# Designing a helical minibinder against a DUF465 protein

A glutamate near the N terminus of a DUF465 domain-containing protein from Terriglobia lies against two binder helices at once, meeting hydrophobic, polar and charged side chains. This protein, or possibly one domain of it, is our target, and the binder is a 94-residue minibinder. All structures here are computed, and each change in binding is a model's prediction about the interface, with nothing measured.

Target sequence: MERNAQEELRAHLMATNEEFSRLASQHSEYASKLEALESLPHLTNDEELEEKRLKKGKLRLKDQMEAIMSQYRSQQVA

Starting binder sequence: SDIEEILRRIKELIERGDGDAREFLRLMRELAEEVLEAAKDERDALKILREAKEAVKEELRRESKGDPREERIFDGAYFAIVASVEEEGEERSD

Predicted starting complex, target first:
């Protein structure tokens, strides 16, 4: 499947699948929080732990969304 | 700028209430291309894209002119294009 088709599937699921859109919203929130932490010149110990938690969580959310995409593609195969 | 013009077109599409996912994806691909060309690197480009999306959403909220269905389609197109940009970058950084 080409990049454009993958983009169309993601966009479709965002509009039609509530769980997918919730996962995407959480992923975007984590990305925004990571950007804020990365803008700081120095991180406290608590901020370093939070950064690690956010990076791990962001990856987990991406994996969950990819699993939904995979399920959708399996249902579309006749 | 070309970026400002594309953002205006996105906002107008949301306000009209007749945009579909392919139209939003087309505009978002154009936006990403312009941002990637103007940005210093991929990280800067992703930051600019996020800020542009938030600015459009904030403007619509402030004006009470958004269409919730269209905004969800816009969000989906934004997410899909950002995911593509991030995936391309991950392939290079292994």
């Amino acid at each position: 499947m080409e990049r454009n088709a993958q983009e169309e599937l993601r966009a479709h699921l965002m509009a039609t699948n509530e769980e997918f859109s919730r996962l995407a919203s959480q992923h975007s929130e984590y990305a925004s929080k990571l950007e804020a932490l990365e803008s700081l010149p120095h991180l406290t110990n608590d901020e370093e732990l939070e950064e690690k938690r956010l990076k791990k969580g962001k990856l987990r959310l991406k994996d969950q969304m990819e699993a939904i995409m995979s399920q959708y593609r399996s249902q579309q195969v006749a | 700028s070309d970026i400002e013009e594309i953002l205006r077109r996105i906002k107008e599409l949301i306000e009209r209430g007749d945009g579909d996912a392919r139209e939003f994806l087309r505009l978002m691909r154009e936006l990403a291309e312009e941002v990637l060309e103007a940005a210093k690197d991929e990280r800067d480009a992703l930051k600019i894209l996020r800020e542009a999306k938030e600015a459009v959403k904030e403007e619509l909220r402030r004006e009470s002119k958004g269409d919730p269905r269209e905004e969800r389609i816009f969000d989906g197109a934004y997410f899909a294009i950002v995911a593509s940009v991030e995936e391309e970058g991950e392939e290079r950084s292994d």

That glutamate is target E7, approached by the binder's helices 2 and 4. Helix 4 continues across a hydrophobic patch made of target M14, F20, A24 and M65, and brings acidic side chains to target R3, R10 and K62. Binder helix 3 offers basic residues to target E35 and E38.

Each design mutates the best binder so far, called the template, and is compared with it. Mutations always refer to the binder.

## A83M

A83, on helix 4, rests its methyl group against target R10. With methionine here, the design is predicted to bind far better.

M83 keeps the contact with R10 and also reaches target H27 and K62, although binder F79 no longer touches R10. Arginine and lysine have long hydrocarbon stems beneath their charged tips, and a flexible methionine can lie along them. It probably fills space that alanine leaves empty. A83M becomes the template.

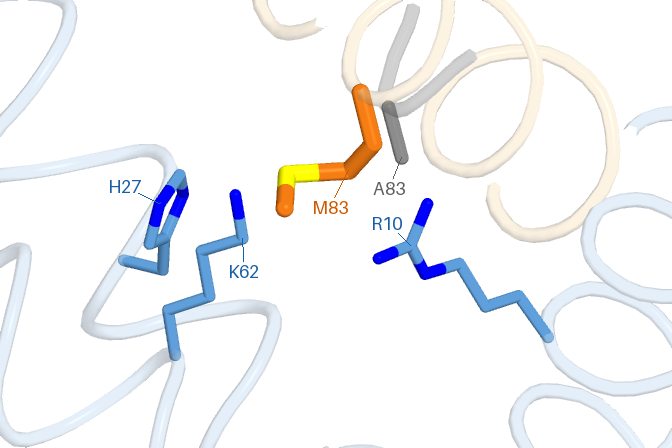
A83M, with the old side chain in gray, the new one in orange, and target R10, H27 and K62 in blue. Throughout, dashed lines are the polar contacts of just the one model drawn; the description keeps to bonds found in a majority of the models.

## L25Y

On helix 2, L25 packs against target E7 and E8. Replacing it with tyrosine makes the predicted affinity much lower.

Y25 retains both contacts and adds hydrogen bonds to target N4 and E7. Nearby, binder A80 gains a contact with target A11, while I81 loses E7. The large ring may disturb the fit around E7, and the new hydrogen bonds evidently do not compensate. L25 stays.

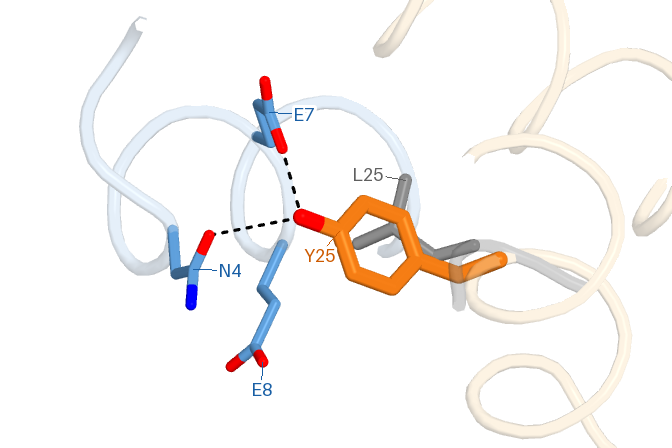
L25Y beside target N4, E7 and E8.

## A32S

A32 lies further along helix 2 and has no lasting contact with the target. Serine is predicted to be harmless, with binding about the same.

S32 does not engage the target either, so its hydroxyl has no apparent partner there. With nothing gained, the template keeps alanine.

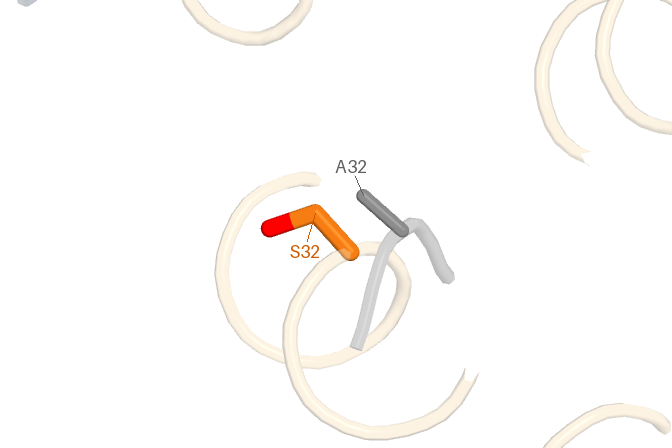
A32S, with no target residue close enough to draw.

## S84N

S84, on helix 4, packs against target E7 and forms a hydrogen bond with it. The asparagine design is predicted to bind worse.

N84 still bonds to E7, adds a hydrogen bond to target R10 and touches target R3. These contacts do not explain the decline. One possibility is that the larger amide fits less comfortably between the helices, or costs more to strip of water. Serine is retained.

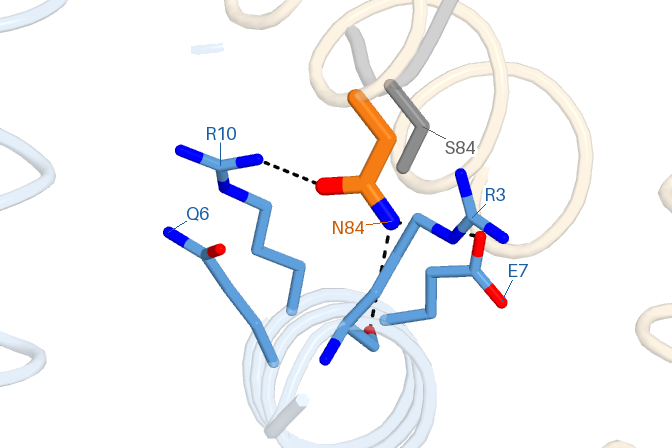
S84N among target R3, Q6, E7 and R10.

## F79M

The ring of F79, on helix 4, sits against target M14, A24 and M65 in the template. Exchanging it for methionine is predicted to be very harmful.

M79 leaves those partners and touches target S28 instead, while binder M83 picks up M65. Although both side chains are hydrophobic, a broad, rigid ring probably covers this patch in a way that a slender chain cannot. The template keeps F79.

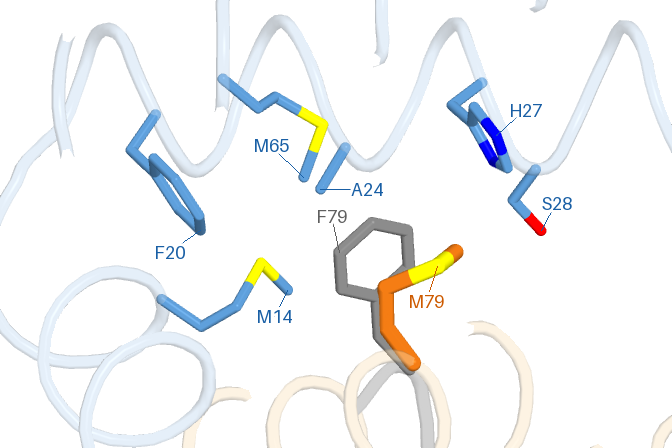
F79M with target M14, F20, A24, H27, S28 and M65.

## L25K

This design puts lysine in place of L25, the leucine lying against target E7 and E8. Predicted affinity is far lower.

The complex cannot be placed with confidence, so no new contacts can be trusted. A positive charge beside glutamates looks attractive, but taken with L25Y, the result suggests that this position needs compact, nonpolar packing. Leucine remains.

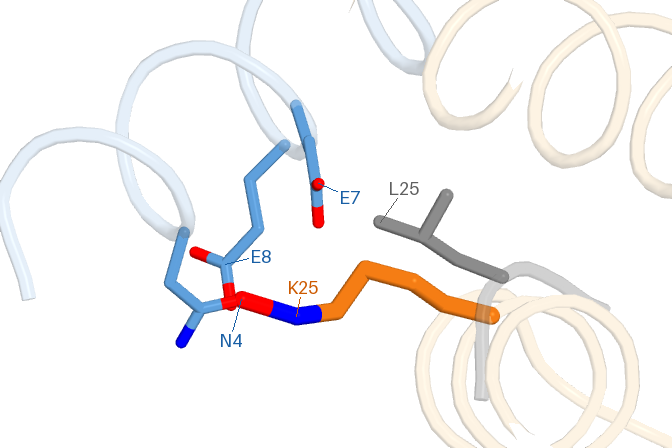
L25K near target N4, E7 and E8.

## E86D

E86, on helix 4, forms a salt bridge with target K58. When it is shortened to aspartate, predicted affinity is essentially unchanged.

D86 makes the same salt bridge, and binder R43 gains a contact with target E38. Lysine is flexible enough that it can plausibly meet a carboxylate at either length. The mutation is not carried forward.

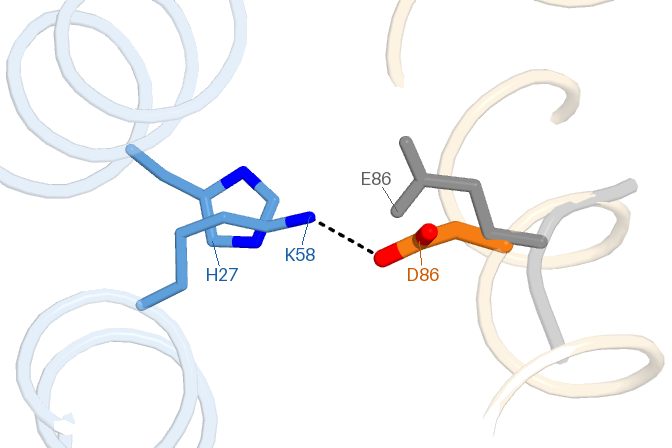
E86D with target H27 and K58.

## S84A

Alanine removes the hydroxyl through which S84 bonds to target E7. The mutation is predicted to be harmful.

A84 still packs on E7 but cannot make the hydrogen bond. Since asparagine keeps that bond and also falls short, the position seems to favor a side chain that is both small and able to donate a hydrogen bond. Serine meets both conditions and stays.

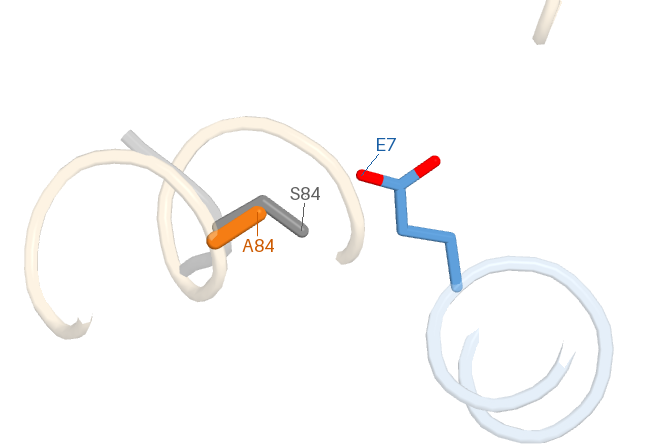
S84A next to target E7.

## E87S

E87, on helix 4, forms salt bridges with target R10 and K62 and packs against K62, but it also lies near the like charge of target E66. With serine in its place, the design is predicted to bind worse.

S87 offers only a hydrogen bond to K62. Binder A80 now touches target R10 and A11, and S84 bonds to R10. The lost salt bridges probably outweigh these additions and any relief from repulsion by E66, so E87 is kept.

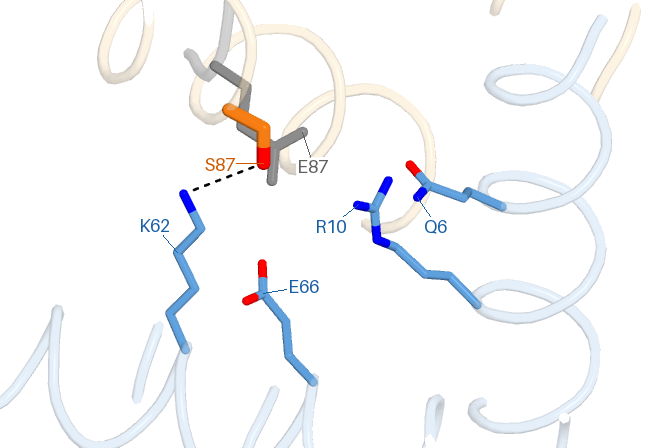
E87S with target Q6, R10, K62 and E66.

## I81Y

I81 is another helix 4 residue that packs against target E7. The tyrosine design is predicted to bind much worse.

No reliable binding arrangement emerges, which leaves the cause uncertain. As at position 25, an aromatic ring may be too bulky for the space around E7, or it may disturb the binder's own helix packing. Isoleucine stays.

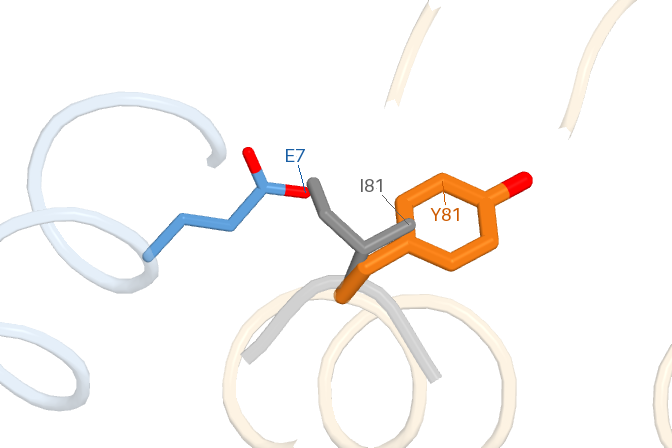
I81Y beside target E7.

## E86W

Here tryptophan replaces E86, the salt-bridge partner of target K58. The predicted affinity is much lower.

W86 finds no stable contact with the target. Binder E87 shifts toward target H27 and K58, giving up its salt bridge to R10 and its packing on K62, and I81 loses E7. Binder R22 gains a contact with target E8. Given that aspartate is tolerated, the likely problem is lost charge, added bulk or both, with effects spreading to neighboring residues. The template retains E86.

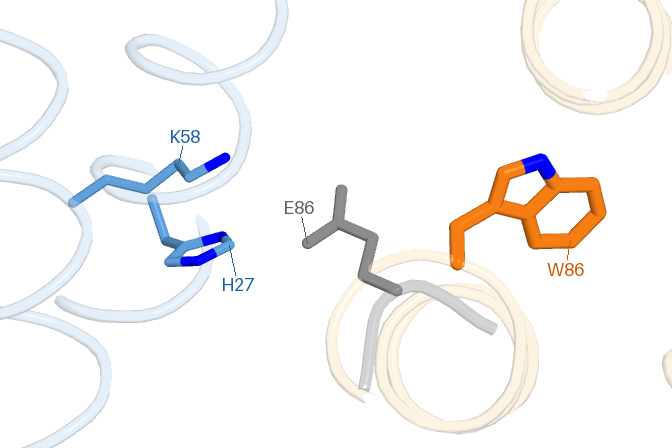
E86W with target H27 and K58.

## E90N

E90, near the end of helix 4, only grazes target K62 in the template. Asparagine is predicted to be harmless, leaving binding at about the same level.

N90 makes no persistent target contact. Such a marginal interaction probably contributes little, particularly as binder E87 already pairs with K62. The mutation is not adopted.

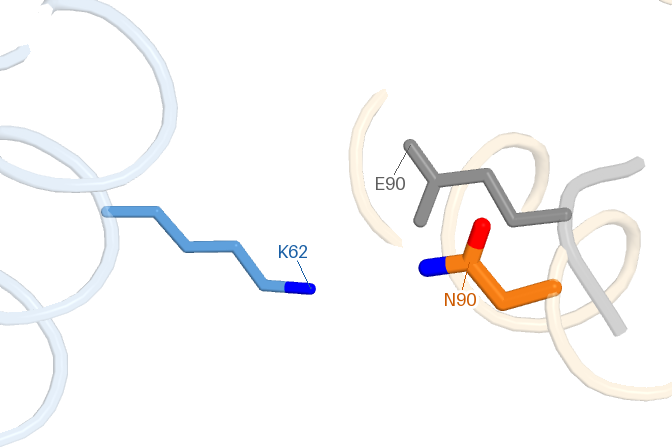
E90N near target K62.

## E87Q

Glutamine preserves the size of E87 but removes the charge that pairs with target R10 and K62. This mutation is predicted to be harmful.

Q87 merely brushes target Q6 and R10. As in E87S, binder S84 bonds to R10 and A80 touches A11. A short neutral residue and a long one both fall behind glutamate, which points to the negative charge as the useful feature. E87 remains.

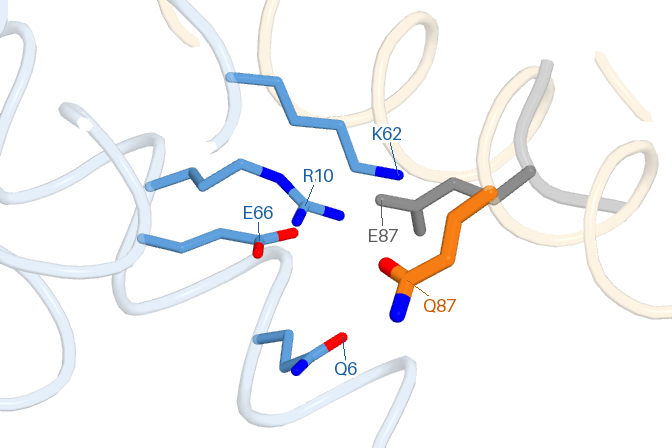
E87Q with target Q6, R10, K62 and E66.

## R69E

R69 sits early in helix 4, without any sustained contact with the target. Reversing its charge gives a design that is predicted to bind better.

E69 does not touch the target either. Binder R43 gains packing on target E38, but that also happens in designs that do not improve, so the contacts leave the gain unexplained. An effect on the binder's own helix or on longer-range electrostatics is conceivable. R69E is carried forward, making the template A83M/R69E.

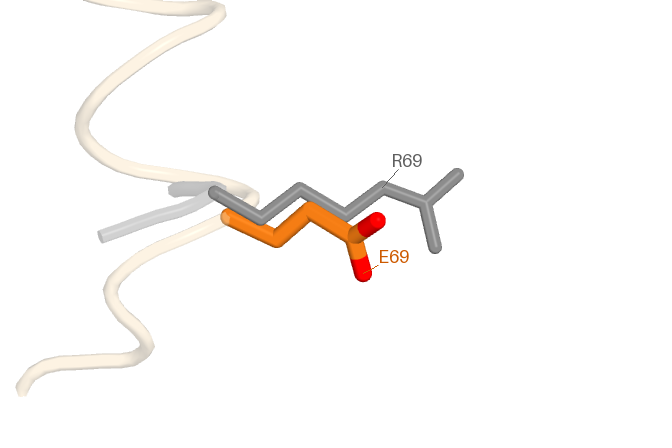
R69E, with no target residue near enough to show.

## L36H

L36, on helix 2, makes no regular contact with the target. Predicted affinity with histidine is about equal to that of the new template.

H36 also stays clear of the target, which probably explains why a more polar side chain matters so little. Leucine is kept.

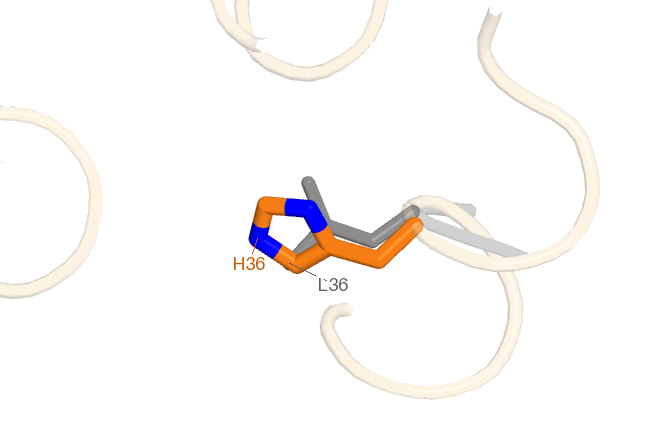
L36H, with no target residue within drawing range.

## A55I

A55 belongs to helix 3 and has no steady partner on the target. The isoleucine design is predicted to bind worse.

I55 has no such partner either, so interface contacts give no explanation. Isoleucine is larger, branched and less favorable to helices than alanine, and it might disturb the bundle that supports the binding surface. A55 stays.

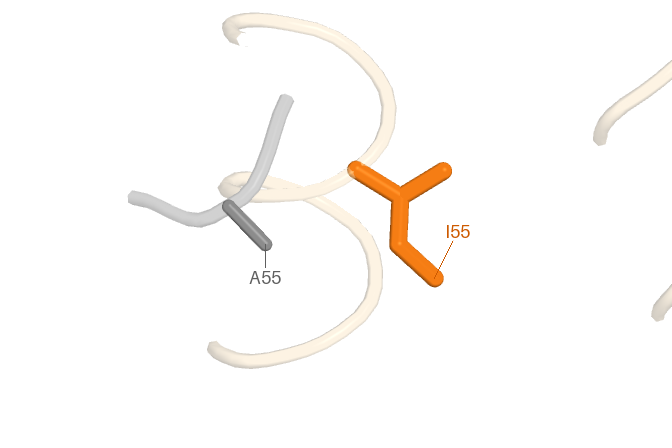
A55I, with no target residue close enough to appear.

## A32S on the A83M/R69E template

A32 still makes no lasting target contact, and serine now replaces it in the presence of R69E. The design is predicted to bind about as well as the template.

S32 again finds no target partner. The position appears to accept either small residue in both backgrounds, and alanine is left in place.

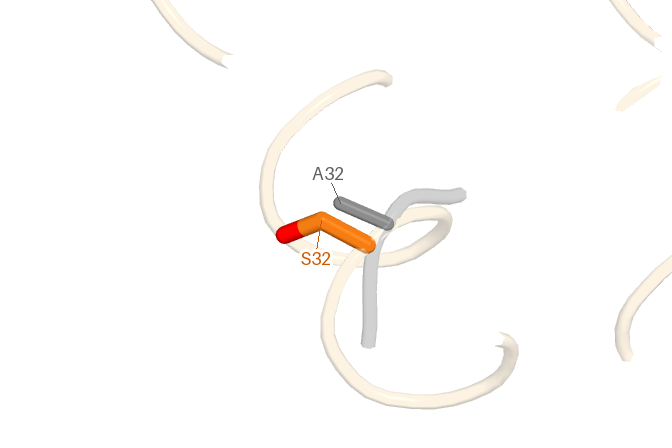
A32S on this template, with no target residue near enough to draw.

## D18E

D18 lies in a loop and does not consistently touch the target. Lengthening it to glutamate is predicted to be harmless, with no clear gain.

E18 keeps the charge and still has no target partner, so the interface probably sees little difference. The template keeps D18.

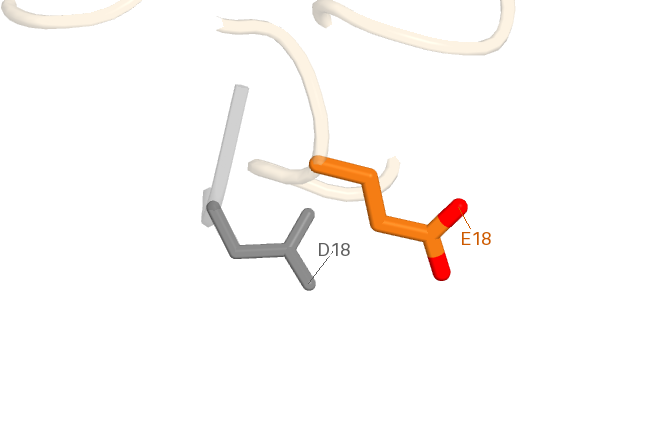
D18E, with no target residue in range to be shown.

## R29M

R29, on helix 2, forms a salt bridge with target E7 and both packs against and hydrogen bonds to target N4. With methionine, the design is predicted to bind far worse.

Its placement on the target is too uncertain to read contacts from. Methionine can mimic the stem of arginine but not its charged, hydrogen-bonding tip, so losing those polar interactions is the likely cause. R29 is retained.

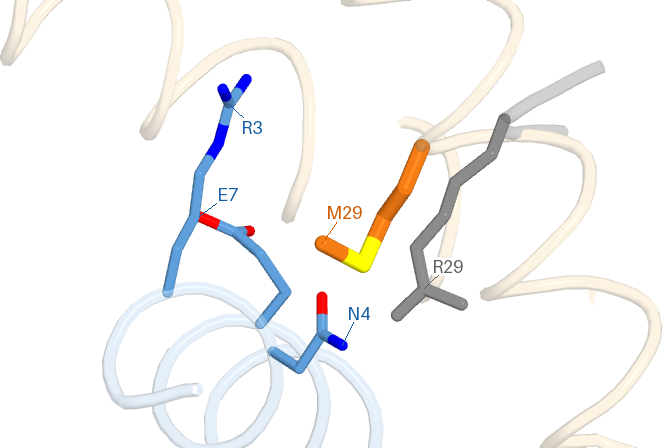
R29M with target R3, N4 and E7.

## The resulting binder

The best design is A83M/R69E. It is predicted to bind far better than the starting binder, and its interface is modelled with confidence.

Final binder sequence: SDIEEILRRIKELIERGDGDAREFLRLMRELAEEVLEAAKDERDALKILREAKEAVKEELRRESKGDPEEERIFDGAYFAIVMSVEEEGEERSD

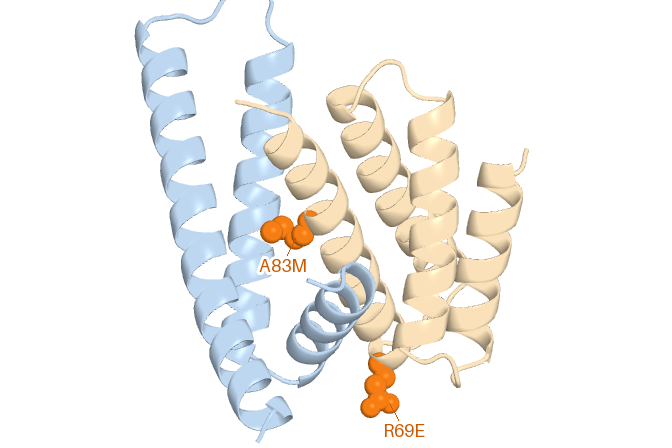
The final complex, with the target in pale blue, the binder in pale orange, and the mutated side chains M83 and E69 as orange spheres.

## What this target wants from a binder

The predictions favor close packing from helix 4: an aromatic ring at binder position 79 against target M14, F20, A24 and M65, and a long, flexible nonpolar side chain at 83 against target R10, H27 and K62. Around target E7, they favor aliphatic L25 and I81, the small hydroxyl of S84, and the charged tip of R29, which also reaches target N4.

Acidic residues suit the target's basic side chains. Binder position 87 prefers glutamate for R10 and K62, and position 86 accepts glutamate or aspartate for K58. E90 pairs with K62 in the final model, though it appeared dispensable when mutated. The salt bridges from binder R22, R50 and E88 to target E8, E35 and R3, respectively, remain untested. Away from the interface, the predictions prefer glutamate at 69 and alanine at 55, for reasons the contacts do not reveal.

The changes to avoid, by these predictions, are bulky aromatics at 25, 81 or 86, lysine at 25, loss of the ring at 79, and loss of the charge at 29 or 87. Extra hydrogen bonds, as in L25Y and S84N, are no sure sign of higher predicted affinity when they displace a side chain that already fits.